User: How can a small helical binder hold on to a site that mixes exposed hydrocarbon with charged side chains? The target is GMP synthase from Gammaproteobacteria.

Target sequence: MNIGVLQADSVREEFQADHGDYPDMFGYMLKRAGLLVLGEPIDIANYNVIEDEYPRHLDECDGYIITGSRQSVYDDEPWIHRFREFLTELHAAKKKLVGICFGHQLIAEALGGKTARAKVGWGVGVHRNNIVQMKDFMQPPLANYSVIVSHQDQVTRLPAEAELLASSDFCPNSMYQIGDHILSIQGHPEFSKDYSRALIELRRGIIGETVYKRAIRSLDEEIHNRILANWIVRFIVGWH

Starting minibinder: MSELDEEEKAALLEALRETRKKIKPGKPSKDALLILALLDVFDSGEVESEEDWERYFQLARQALKDFEEERKR

Predicted complex (target, then binder):
């Protein structure tokens, strides 16, 4: 199995020595999940869409996953406009596609939904989400999950054809599905707690002391990032 | 027979853990990422069948070999 990582940003340079870049984080996550779900490692192909790197043919990969980004999906950037067009091509071809954070928001924006700056502020640390619709790929099943989050924006309106899969009071549209081929998650199953802590510390002044202290404390909670990674791989393989 | 098999499993896990100490953080190679993923799978307790254990054992041996060849360059 070969998964294309659609890289929409890079980890800050000062953090890459300890934590890697997005291709490294997604590569580790998907290889581990591939071993558990498929009994073999997943091959990774990286495409830096900011640098205009795209697959020459949609069938180069068995599925695609979109990384996070510090950009907002509504920013007027040529690479974002082209990326939205590419997502509509993947959707029209029914190619397996997973969106993470920025990718979650971009899929919604590209397919008739809406993303906006969240009035509730920054989502950082560990957030709990309730599963509102169980699907076969959710193995092992959970009634709720906790995942690392890091975002200022949220999907405020789902695309008309989307099915809501998970929700929280903070982020009502935290996981959704479109057809059998698109899965979209606001959280970061590819983040470690150590990386999340580094980001929270860096952003302390911007997120404010109350959010900072709550976020740091939340990192002591159990996370289900690894189960979500298994769900992602099961979704890409199909109905498992 | 099973004591020898358990000794081989223990030796592999030790080799993976010692190799992890040699992996520089940041931009691990493809072989390094696989070693880290395999060690995490073994440590997770999620390897339930002997068939899966044999599969991961062979993958890990090859990954350790590939990583050592990579480091010689």
């Amino acid at each position: 199995m070969n998964i294309g990582v659609l890289q929409a940003d890079s980890v800050r340079e000062e953090f890459q020595a300890d934590h890697g870049d997005y291709p490294d984080m997604f590569g580790y996550m998907l290889k581990r999940a591939g071993l558990l779900v498929l009994g073999e490692p997943i091959d990774i192909a990286n495409y830096n869409v900011i640098e205009d790197e795209y697959p020459r043919h949609l069938d180069e990969c068995d599925g695609y996953i979109i990384t996070g980004s510090r950009q907002s999906v509504y920013d007027d950037e040529p690479w974002i406009h082209r990326f939205r067009e590419f997502l509509t091509e993947l959707h029209a071809a029914k190619k397996k596609l997973v969106g993470i954070c920025f990718g979650h928001q971009l899929i919604a924006e590209a397919l008739g939904g809406k993303t906006a700056r969240a009035k509730v502020g920054w989502g950082v640390g560990v957030h709990r989400n309730n599963i509102v619709q169980m699907k076969d790929f959710m193995q092992p099943p959970l009634a709720n999950y906790s995942v690392i989050v890091s975002h200022q924006d949220q999907v405020t309106r789902l695309p008309a054809e989307a099915e809501l899969l998970a929700s929280s009071d903070f982020c009502p549209n935290s996981m959704y599905q479109i057809g059998d081929h698109i899965l979209s998650i606001q959280g970061h199953p590819e983040f470690s707690k150590d990386y999340s802590r580094a980001l929270i510390e860096l952003r302390r002044g911007i997120i404010g002391e109350t959010v900072y202290k709550r976020a740091i404390r939340s990192l002591d909670e159990e996370i289900h990032n690894r189960i979500l990674a298994n769900w992602i791989v099961r979704f890409i393989v199909g109905w498992h | 027979m099973s004591e020898l098999d358990e000794e081989e499993k223990a030796a592999l896990l030790e080799a993976l853990r010692e190799t992890r100490k040699k992996i520089k953080p940041g931009k691990p190679s493809k072989d390094a990422l696989l070693i880290l993923a395999l060690l995490d799978v073994f440590d997770s307790g999620e390897v339930e069948s002997e068939e899966d254990w044999e599969r991961y054992f062979q993958l890990a041996r090859q990954a350790l070999k590939d990583f050592e060849e990579e480091r010689k360059r």

Advisor: It has to cover the greasy surface while leaving the charges in water or giving them partners. The site is mostly helical, with target Tyr28, Leu35 and Leu36 alongside Asp24, Lys31 and Arg32. Every structure and effect on binding described here comes from computation rather than measurement.

User: With the starting design as the template, what does Glu46Tyr do? This binder loop glutamate forms a salt bridge with target Arg32 and rests against target Leu36.

Advisor: The variant ranks far worse, and the model cannot place it reliably. Losing the charge may matter, as may fitting a rigid ring into the loop, but without a dependable pose both are guesses.

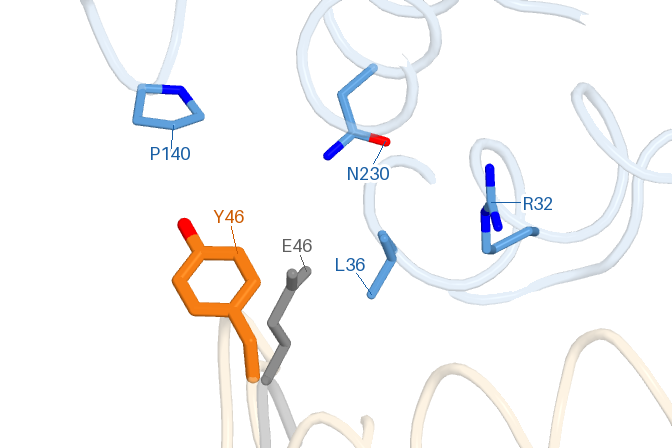
Glu46Tyr near target Arg32 and Leu36, with the old side chain in gray, the new one in orange and target residues in blue. Here and below, any dashes link polar atoms that lie close in one sampled model; the discussion ignores those that don't recur across predictions.

User: What about Leu33Arg, in the binder's second helix? The leucine lies against target Lys31.

Advisor: It is predicted to be strongly deleterious, again leaving the binding position uncertain. Leucine can cover the hydrocarbon stem of a lysine, whereas arginine probably brings one positive charge too near another.

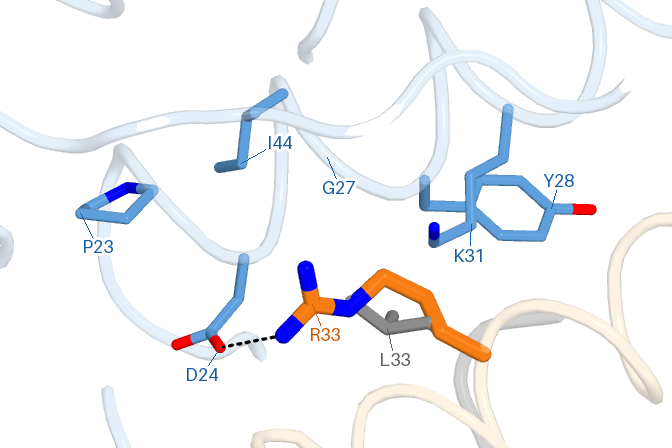
Leu33Arg among target Asp24, Gly27, Tyr28 and Lys31.

User: Asp40, on the same helix, hydrogen-bonds to target Tyr28 and forms salt bridges with target Arg32 and Arg226. How does Asp40Trp fare?

Advisor: It is predicted to be neutral, so the template stays. The tryptophan lies against target Arg32, Leu36 and Arg226. Binder Glu46 switches its salt bridge from target Arg32 to Arg226, and binder Leu36 loses touch with target Tyr28. New packing may offset the lost polar contacts, which suggests that a charge at position 40 is dispensable.

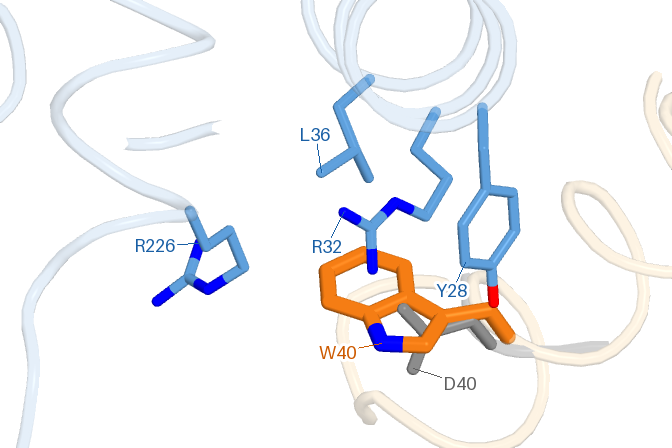
Asp40Trp beside target Tyr28, Arg32, Leu36 and Arg226.

User: And Gln62Lys, in the binder's third helix, where the glutamine makes no lasting contact with the target?

Advisor: Predicted affinity is essentially unchanged, and the replacement is not kept. Lysine finds no partner either, although binder Leu33 now touches target Gly27. The position is probably too remote to matter much.

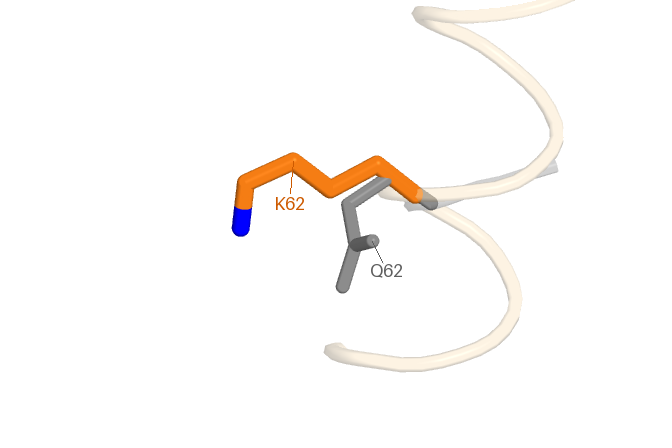
Gln62Lys, with no target residue near enough to be drawn.

User: Tyr56, on that helix, hydrogen-bonds to the backbone of target Leu35 and contacts both it and target Gly39. What happens with Tyr56Arg?

Advisor: It is predicted to be harmless but brings no gain, so tyrosine stays. Arginine only grazes target Leu35 and Leu36, while binder Glu46 and Arg55 lose their contacts. In exchange, binder Glu48 pairs with target Arg234 and binder Leu33 reaches target Gly27, which may compensate. The Glu46 salt bridge thus appears expendable, and its loss alone is unlikely to explain Glu46Tyr.

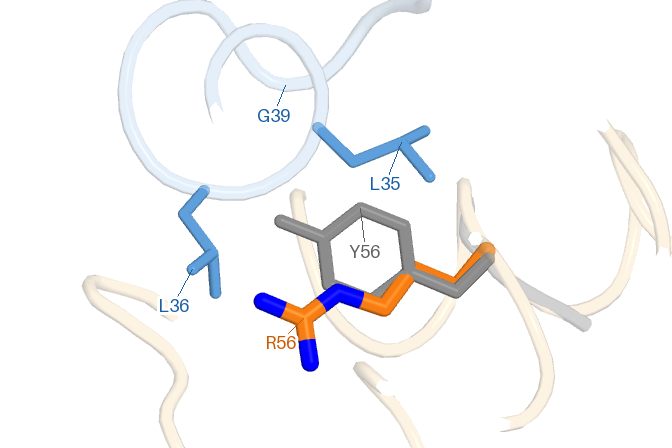
Tyr56Arg near target Leu35, Leu36 and Gly39.

User: How about Gly26Arg, in the loop before the binder's second helix? The glycine makes a backbone-to-backbone hydrogen bond with target Ala17.

Advisor: This variant outperforms the template in silico and takes its place. In place of the backbone bond, arginine forms a salt bridge with target Glu13 and both hydrogen-bonds to and lies along target Gln16. Binder Pro25 meets target His19, binder Lys27 gains a backbone hydrogen bond to target Asp24, and binder Leu33 touches target Gly27, though binder Ala37 leaves target Tyr28. The long, positive side chain likely anchors the loop by reaching partners that glycine cannot.

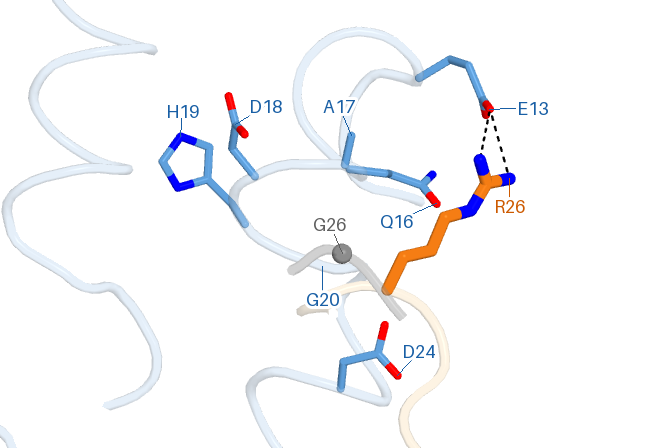
Gly26Arg with target Glu13, Gln16, Ala17, His19 and Asp24.

User: In the template carrying Arg26, Ala37 of the second helix sits against target Lys31 and Arg32. What does Ala37Trp do?

Advisor: Predicted affinity is much lower, and no trustworthy pose emerges. The two helices probably approach too closely here to admit an indole ring.

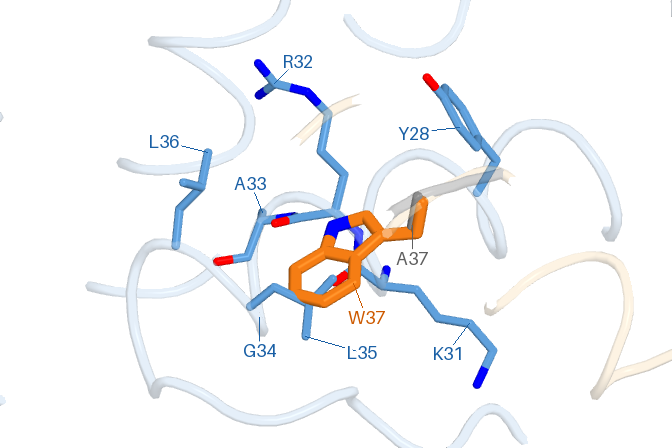
Ala37Trp laid onto the template's pose, near target Tyr28, Lys31, Arg32 and Leu35.

User: What of Pro28His? This binder loop proline rests on target Asp24.

Advisor: It ranks worse. The packing gives way to a backbone hydrogen bond with target Asp24, and binder Ala37 regains target Tyr28. Proline restricts the backbone, so its removal may loosen the loop at a cost that those contacts do not repay.

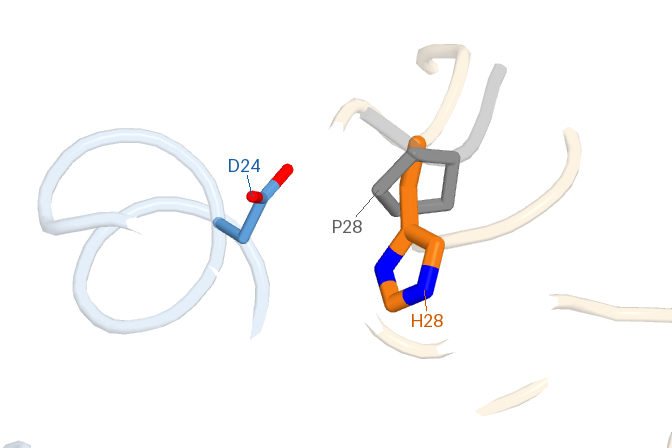
Pro28His beside target Asp24.

User: Does Ala37Asp help or hurt, given that the alanine touches target Lys31 and Arg32?

Advisor: It is predicted to be very harmful, and the model settles on no clear placement. Although both neighbors are positive, aspartate may end up buried against their stems instead of meeting their charged tips. Together with the tryptophan result, this suggests a tight space suited to a small, nonpolar group.

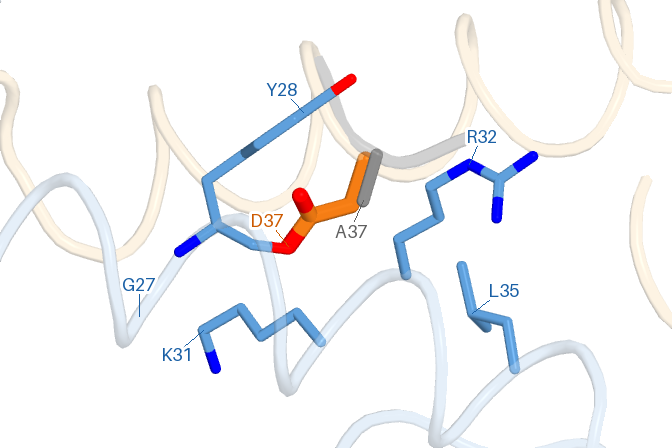
Ala37Asp laid onto the template's pose, near target Tyr28, Lys31 and Arg32.

User: Binder Leu33 now contacts target Gly27, Tyr28 and Lys31. How does Leu33Phe compare?

Advisor: It underperforms badly in silico. Phenylalanine keeps those neighbors and adds target Asp24, so the contacts alone do not explain the drop. Since arginine also fares poorly, the spot may require leucine's size and shape as well as its lack of charge.

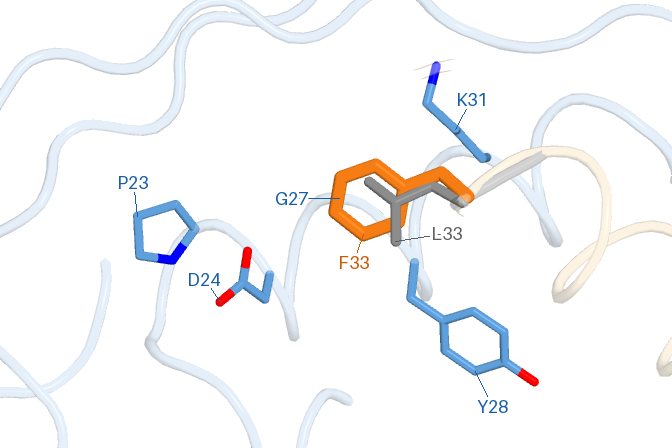
Leu33Phe among target Asp24, Gly27, Tyr28 and Lys31.

User: And Pro28Tyr, at the binder proline that touches target Asp24?

Advisor: The variant ranks far worse. Tyrosine still touches target Asp24, but binder Pro25 leaves target His19, and the hydrogen bonds from binder Arg26 to target Gln16 and binder Lys27 to target Asp24 disappear. Binder Arg26 does gain contact with target Ala17, and binder Ala37 with target Tyr28. As with histidine, the likely cost is losing proline's control of the loop's shape.

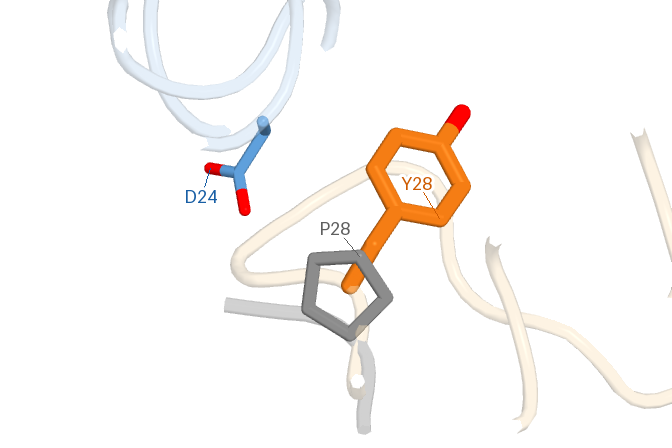
Pro28Tyr beside target Asp24.

User: What does Asp40Ser do? The binder aspartate packs against target Tyr28 and Arg32, hydrogen-bonds to that tyrosine, and pairs with target Arg32 and Arg226.

Advisor: It is predicted to be highly beneficial and becomes the template, with Arg26 retained. Serine hydrogen-bonds to target Tyr28, Arg32 and Arg226 and stays against the tyrosine. Binder Ala37 recovers target Tyr28, while binder Tyr56 loses target Gly39. A small hydroxyl may let the helix settle better and satisfy the same partners without the cost of stripping water from a carboxylate. Tryptophan, tried on the earlier template, also sheds the charge but lacks these hydrogen bonds, which may be why it only breaks even.

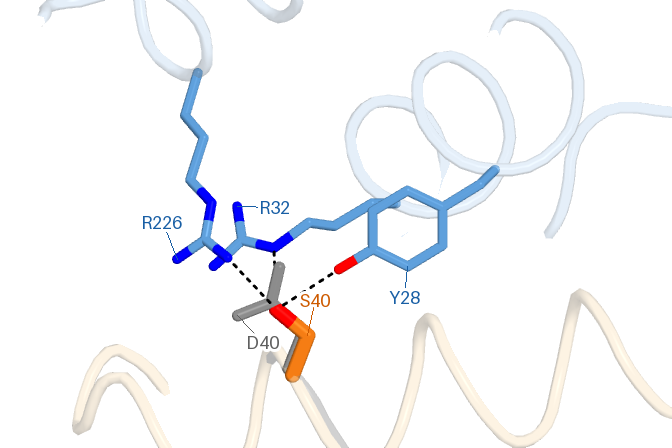
Asp40Ser with target Tyr28, Arg32 and Arg226.

User: On this template, how does Leu34His fare? The leucine, in the binder's second helix, touches target Leu35 and Pro41.

Advisor: Predicted affinity falls sharply. Histidine keeps target Pro41 but loses target Leu35, and the contacts of binder Leu59 with target Pro41 and binder Ala37 with target Tyr28 vanish too. A polar ring probably disrupts the hydrophobic cluster shared by the binder's second and third helices.

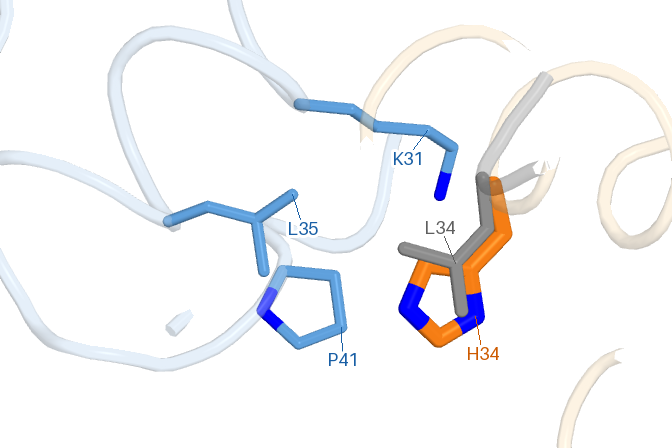
Leu34His near target Lys31, Leu35 and Pro41.

User: What about Lys27Asp, where the binder loop makes a backbone hydrogen bond to target Asp24?

Advisor: It is predicted to be deleterious. The aspartate holds no stable contact with the target, although binder Arg55 gains a hydrogen bond to the backbone of target Gly39. The lost bond involves the backbone, so the effect may be indirect, with a negative side chain pushing the loop away from an acidic area.

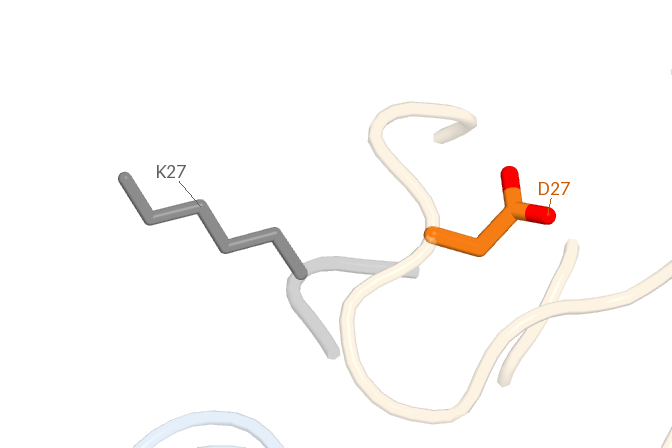
Lys27Asp, with the old binder laid onto the new pose and no target residue near enough to be drawn.

User: And Leu36Asn? This leucine of the binder's second helix leans on target Tyr28.

Advisor: The variant underperforms in silico, so leucine stays. Asparagine touches the same tyrosine, but a polar amide is probably a poorer cover for an aromatic ring, and it is generally less favorable in a helix.

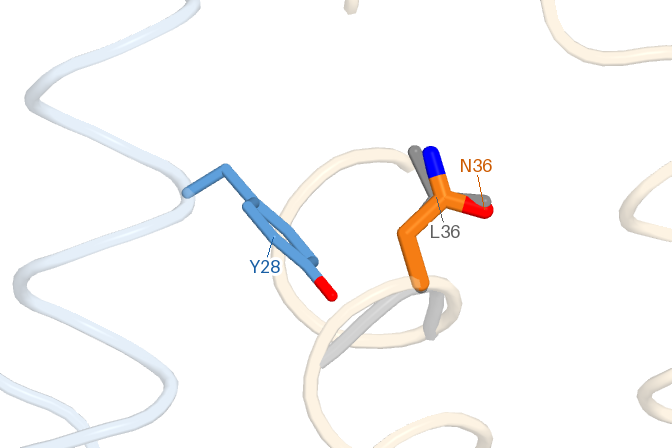
Leu36Asn beside target Tyr28.

User: Which design comes out best overall?

Advisor: The one carrying Gly26Arg and Asp40Ser, which ranks far better than the start and has a confidently predicted interface.

Final sequence: MSELDEEEKAALLEALRETRKKIKPRKPSKDALLILALLSVFDSGEVESEEDWERYFQLARQALKDFEEERKR

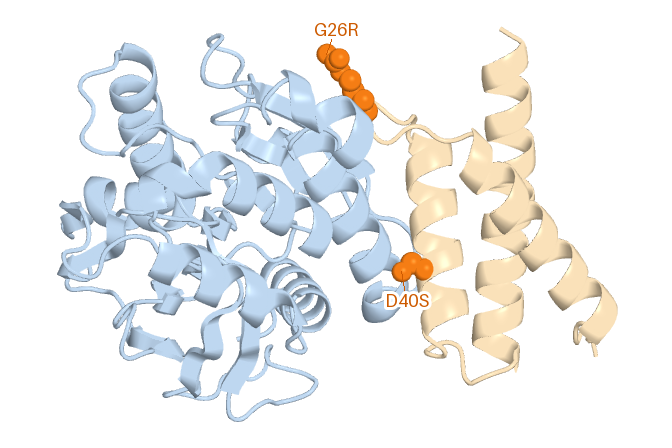
The final complex, with the target in pale blue, the binder in pale orange and the side chains that differ from the start as orange spheres.

User: What does this target want from a binder?

Advisor: The predictions favor a closely fitting, largely nonpolar helix across target Tyr28, Lys31 and Leu35, with leucines at binder positions 33, 34 and 36 and a small alanine at 37. Binder Leu38, Val41 and Leu59 extend that surface, though they are untested. At binder position 40, the preference is for a small, neutral hydrogen-bonding side chain facing target Tyr28, Arg32 and Arg226. In the binder's loop, the predictions favor arginine at 26 to reach target Glu13 and Gln16, lysine over aspartate at 27, and proline at 28. Binder positions 56 and 62 tolerate the positive residues tried, without benefit.

They disfavor bulk or charge at binder positions 33 and 37, polar side chains at 34 and 36, aromatic rings at 28, and tyrosine at 46. Fit appears to count for more than adding contacts or matching every target charge with its opposite.